The target is the Ragulator complex protein LAMTOR5 homolog from the tick Ixodes scapularis. The site combines a helix bearing acidic side chains with neighboring loops and strands.

Target sequence: MEAPLVKCLDEILDSGAVGVICADKDGLALHSAGQVQLRAAGVITALASLAKQIDPSCDTTPTIHLESDSLDVYIQQKEQVSLAVYSTPKK

The binder is an antibody Fv, numbered sequentially along each chain, and it starts as: VH: QVQLVQSGAEVKKPGASVKVSCKASGYTLTSKFIHWVRQAPGQGLEWMGYIVLKSGTTKYNEKFKGKATMTSDTSASTAYMELSSLRSDDTAVYYCARGIYSSILLFPYWGQGTTVTVSS VL: DIVMTQSPSTLSASVGDRVTITCKASQSIDNWLAWYQQKPGKAPKLLISDATKLQSGVPSRFSGSGSGTEFTLTISSLQPDDFATYFCQQYLSLSATFGQGTKLEIK

Nothing here is measured in a lab: every structure and every effect on binding is a computer prediction. Each mutant is built on, and compared with, the best design so far, called the template.

Problem: Do heavy-chain Y50→M, S55→Y and S102→L, with light-chain D30→I, improve predicted binding? Heavy-chain S55 hydrogen-bonds to the backbone of target D14 and rests against S15. Heavy-chain Y50 grazes target V18 and T88, heavy-chain S102 grazes target G34, and light-chain D30 forms a salt bridge with target R39.

Solution: No, predicted binding is far worse. No reliable pose emerges. Losing the salt bridge or crowding the serine sites could be responsible.

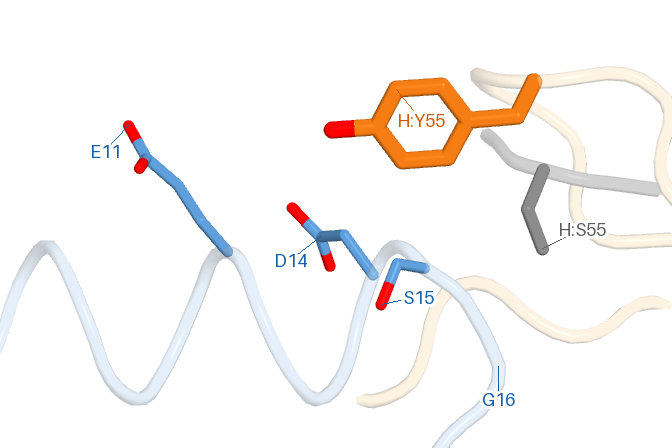
Heavy-chain S55→Y, with the old side chain gray, the new one orange, and target E11, D14, S15 and G16 blue. Each close-up shows one of several predicted models, with close polar atoms joined by dashes; the text counts only contacts that most of the models share.

Problem: Is the heavy-chain Y101→L and L105→F mutant expected to gain or lose affinity? Y101 lies against target D10, L13 and A33 and shares a backbone hydrogen bond with G34. Heavy-chain L105 touches target Q35 and bonds to it through its own backbone.

Solution: Neither; predicted affinity is conserved, and the template stays. Heavy-chain L101 keeps only the backbone bond, and F105 keeps only the packing. The tyrosine ring seems dispensable.

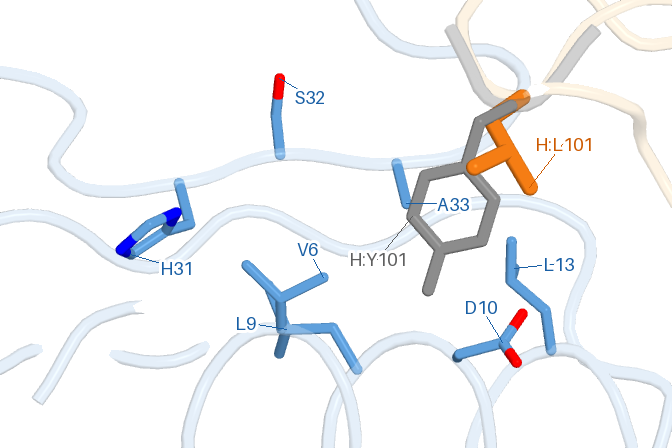
Heavy-chain Y101→L near target D10, L13 and A33.

Problem: Is light-chain L92→Y predicted to strengthen or weaken binding? The leucine only brushes target Q35 and Q37.

Solution: Neither; predicted binding stays about the same, so leucine remains. Tyrosine merely skims target Q37, suggesting a peripheral position with room to spare.

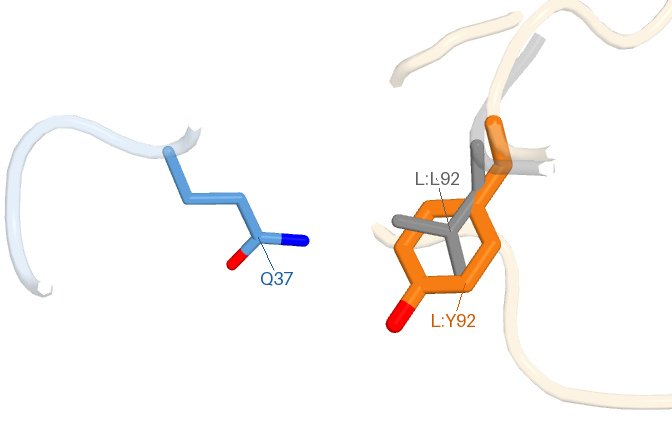
Light-chain L92→Y beside target Q37.

Problem: Which is predicted to bind more tightly, the template or the heavy-chain F33→R and Y101→R mutant? F33 sits against target V18, and Y101 against target D10, L13 and A33.

Solution: The mutant has the better predicted binding, and it becomes the template. Heavy-chain R33 hydrogen-bonds to the backbone of target L13 and A17. Heavy-chain R101 adds a salt bridge to target D10 and keeps the G34 backbone bond. Arginine's positive, hydrogen-donating tip likely suits these carbonyls and the acidic helix, though the credit cannot be divided.

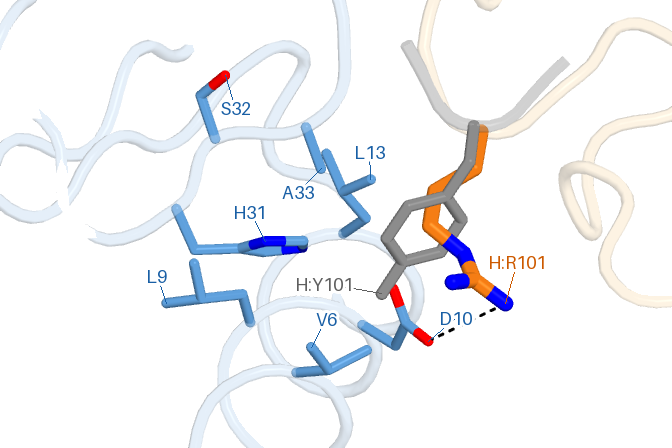
Heavy-chain Y101→R near target D10, L13 and A33.

Problem: Where does heavy-chain T57→V stand relative to the template? This CDR-H2 threonine hydrogen-bonds to the backbone of target S15 and touches G16.

Solution: Ahead in predicted binding, so it is carried forward. Valine gives up the hydrogen bond but still meets target G16, while heavy-chain R101 gains a salt bridge to target D14. A nonpolar group of similar shape may settle better against this loop.

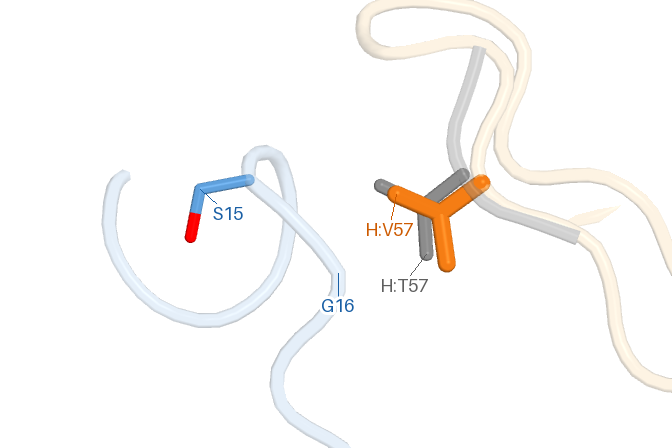
Heavy-chain T57→V beside target S15 and G16.

Problem: What is the expected effect of heavy-chain V52→I and L105→F with light-chain W32→E and L92→Y? Heavy-chain V52 and L105 touch target D14 and Q35, respectively. Light-chain W32 covers target Q35, V36 and Q37, a stretch that light-chain L92 just reaches.

Solution: They are expected to diminish binding sharply, and are dropped. The binder's placement becomes uncertain, so contacts cannot explain the loss.

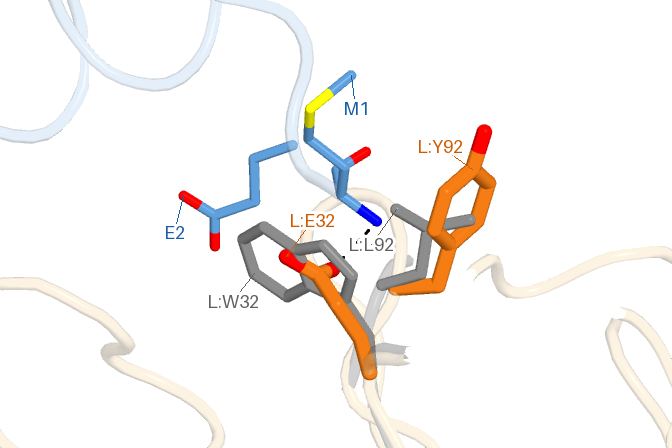
Light-chain W32→E and L92→Y, with the old binder laid onto the new pose, near target M1 and E2.

Problem: Do heavy-chain K32→R and light-chain L92→Y improve modelled binding? The lysine makes only glancing contact with target D14, as does the leucine with target Q35 and Q37.

Solution: No, predicted binding stays about the same, and neither is kept. The arginine forms a salt bridge with target D14 and the tyrosine hydrogen-bonds to target Q37. However, heavy-chain R101 and light-chain D30 lose their bonds to those same partners, so the exchange may cancel out.

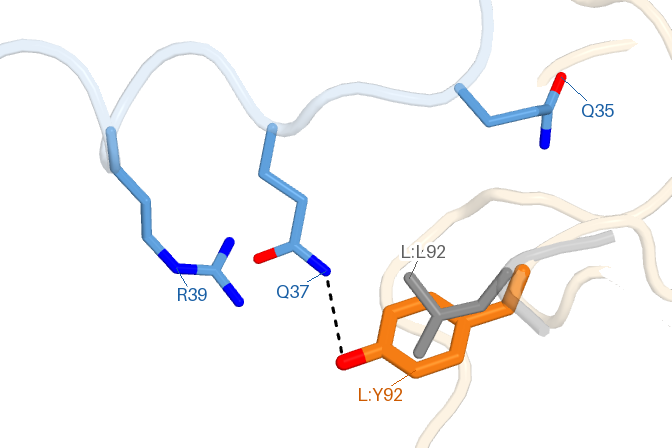
Light-chain L92→Y near target Q35, Q37 and R39.

Problem: Does heavy-chain V52→I alone raise or lower predicted affinity? This CDR-H2 valine leans on target D14.

Solution: Neither; computed affinity is conserved, and valine stays. Isoleucine touches the same residue while nearby contacts shuffle, so its extra carbon appears tolerated without adding much.

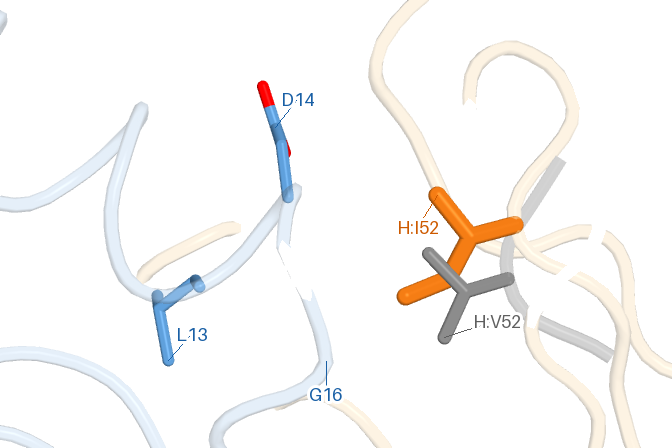
Heavy-chain V52→I near target L13, D14 and G16.

Problem: Are heavy-chain I104→Y and light-chain D30→L predicted to strengthen or weaken binding? The isoleucine nestles against target V18 and Q35, its backbone bonding to the latter. The aspartate hydrogen-bonds to target Q37 and pairs with target R39.

Solution: They are predicted to weaken it greatly, and the template stands. No dependable complex results. Tyrosine may be too bulky, and leucine cannot form a salt bridge, but either change could dominate.

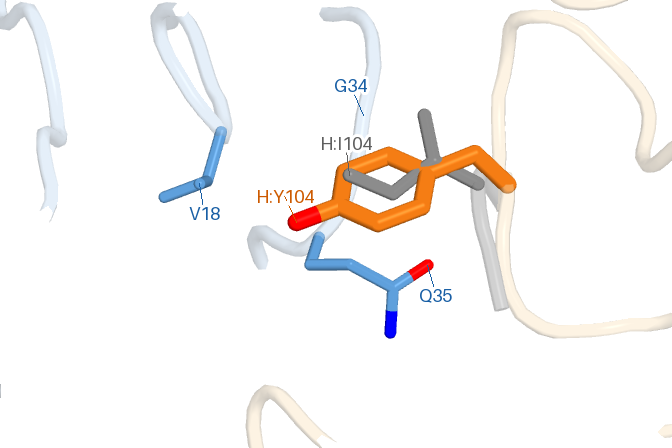
Heavy-chain I104→Y near target V18, G34 and Q35.

Problem: Which is expected to bind more tightly, the template or a mutant with heavy-chain R33→F, V52→I and I100→R plus light-chain L92→Y? Heavy-chain R33 bonds to the target backbone at L13 and A17, heavy-chain V52 touches target D14, and heavy-chain I100 has no lasting partner. Light-chain L92 grazes target Q35 and Q37.

Solution: The template, by a wide predicted margin. The mutant cannot be placed with confidence. Since V52→I and L92→Y are each neutral alone, suspicion falls on removing R33 or introducing R100.

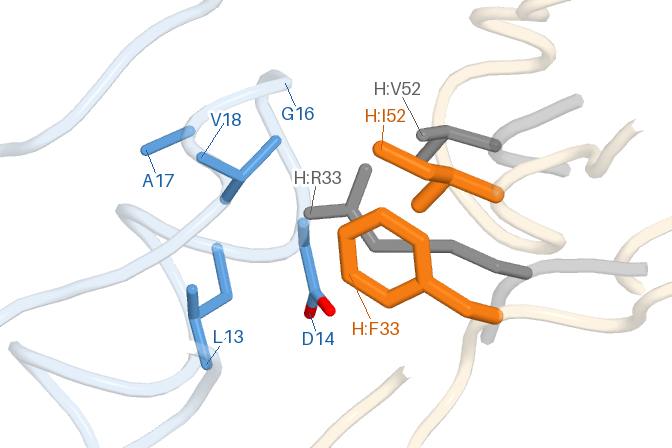
Heavy-chain R33→F and V52→I near target L13, D14, A17 and V18.

Problem: Where does heavy-chain R33→W with light-chain L94→Q stand? The arginine holds the backbone of target L13 and A17, and the leucine rests on target V18 and Q35.

Solution: Far behind the template in predicted binding, with no trustworthy pose. Tryptophan probably cannot reproduce arginine's hydrogen bonds, and polar glutamine may be a poor partner for target V18.

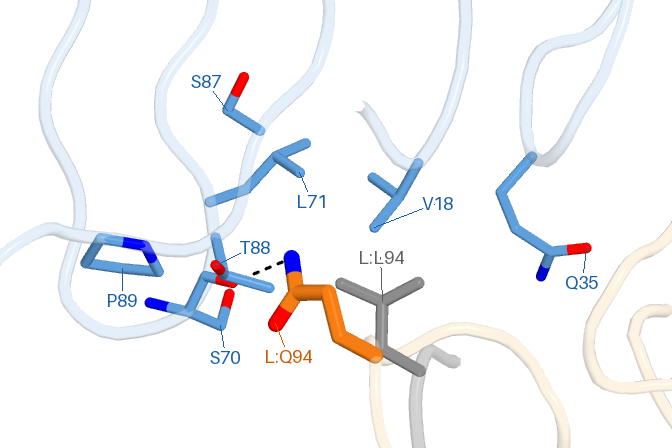
Light-chain L94→Q near target V18, Q35, L71 and T88.

Problem: What should we expect from heavy-chain K32→R, K59→Y and L105→F with light-chain W32→E? The lysines just reach target D14 and T88, respectively. The leucine touches target Q35, and the tryptophan spans target Q35 to Q37.

Solution: They are expected to enhance binding, and all enter the template. Heavy-chain R32 forms a salt bridge with target D14, and both heavy-chain Y59 and light-chain L94 press against target T88. Heavy-chain F105 only skims target Q35, and light-chain E32 has no stable contact. The gains plausibly outweigh the lost packing.

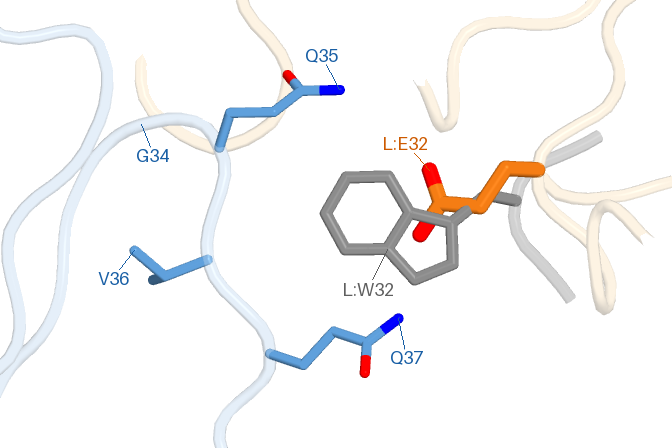
Light-chain W32→E near target Q35, V36 and Q37.

Problem: Do heavy-chain R33→F, Y59→K and R101→F with light-chain L92→E improve computed binding? Heavy-chain R33 bonds to target L13 and A17, heavy-chain Y59 covers target T88, and heavy-chain R101 engages target D10 and S32 to G34. Light-chain L92 brushes target Q35 and Q37.

Solution: No, predicted binding is far worse, and the template holds. Heavy-chain F33 meets target V18, and heavy-chain F101 meets target D10, L13 and A33. The lysine and glutamate scarcely reach the target. Ring packing seems a poor substitute for the arginines' polar bonds, though losing the tyrosine may also count.

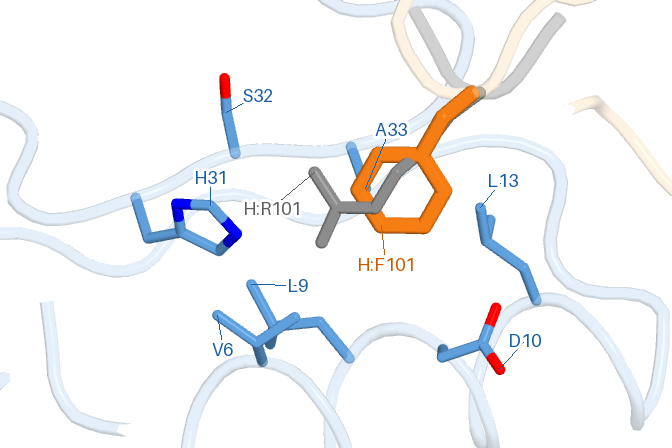
Heavy-chain R101→F near target D10, L13 and A33.

Problem: Is modelled affinity gained or lost with heavy-chain R33→F, Y59→K and R101→Y plus light-chain L92→Y? The same residues are replaced, including the partners of target L13, A17, T88 and D10.

Solution: Predicted affinity falls steeply, so the changes are discarded. Heavy-chain Y101 hydrogen-bonds to target D10 and H31, and the light-chain Y92 backbone bonds to target Q35. These apparently cannot offset the lost salt bridge, bonds to the target backbone and packing on target T88.

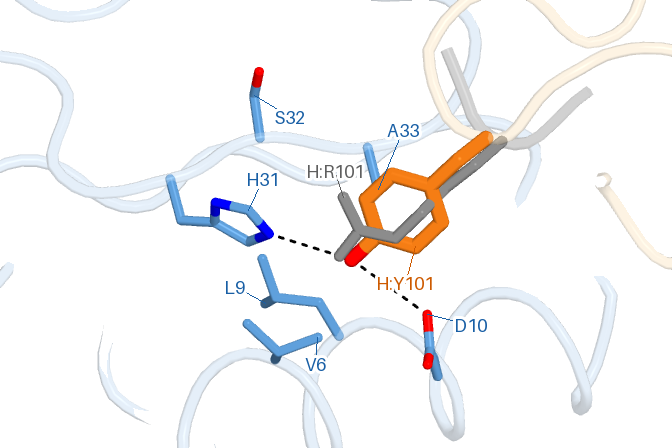
Heavy-chain R101→Y near target D10, H31 and A33.

Problem: Is heavy-chain Y59→K alone predicted to strengthen or weaken binding? The tyrosine lies against target T88.

Solution: It is predicted to weaken it, so tyrosine stays. Lysine still touches target T88, but heavy-chain R32 loses its salt bridge to target D14, and heavy-chain R101 lets go of target S32 and A33. The rigid ring may help seat the wider interface.

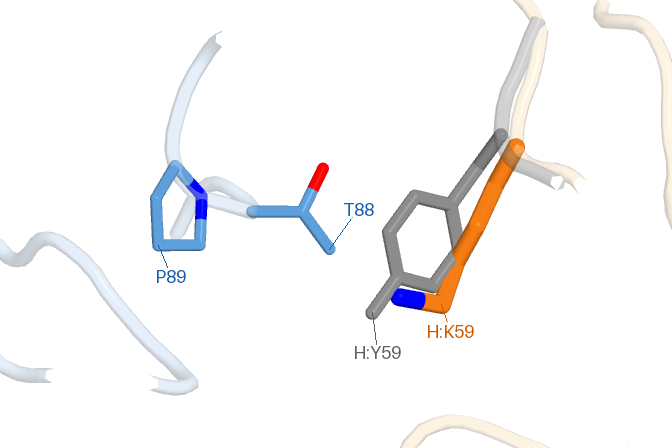
Heavy-chain Y59→K beside target T88 and P89.

The best design carries heavy-chain K32→R, F33→R, T57→V, K59→Y, Y101→R and L105→F, plus light-chain W32→E. Its predicted binding is far better than the starting design's, with moderate confidence in the modelled interface.

Final sequence: VH: QVQLVQSGAEVKKPGASVKVSCKASGYTLTSRRIHWVRQAPGQGLEWMGYIVLKSGVTYYNEKFKGKATMTSDTSASTAYMELSSLRSDDTAVYYCARGIRSSIFLFPYWGQGTTVTVSS VL: DIVMTQSPSTLSASVGDRVTITCKASQSIDNELAWYQQKPGKAPKLLISDATKLQSGVPSRFSGSGSGTEFTLTISSLQPDDFATYFCQQYLSLSATFGQGTKLEIK

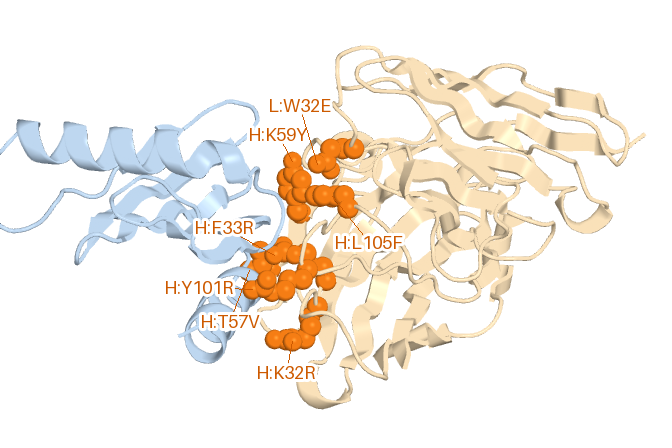
The final complex, with the target pale blue, the binder pale orange and the changed side chains as orange spheres.

Against this target, the predictions favor positive hydrogen-bond donors around the acidic helix. Arginines at heavy-chain 33 and 101, which help as a pair, reach the target backbone and target D10. Another at heavy-chain 32 pairs with target D14, though its own benefit is unproven. The clearest individual preferences are heavy-chain V57 over threonine against target G16, and heavy-chain Y59 over lysine against target T88.

The predictions also favor keeping aliphatic heavy-chain I104 and light-chain L94 on target V18, and acidic light-chain D30 opposite target R39. They argue against replacing these residues or swapping the paired arginines for aromatic rings, although that evidence comes from combined changes. Extra bulk at heavy-chain 52 or light-chain 92 brings no predicted gain.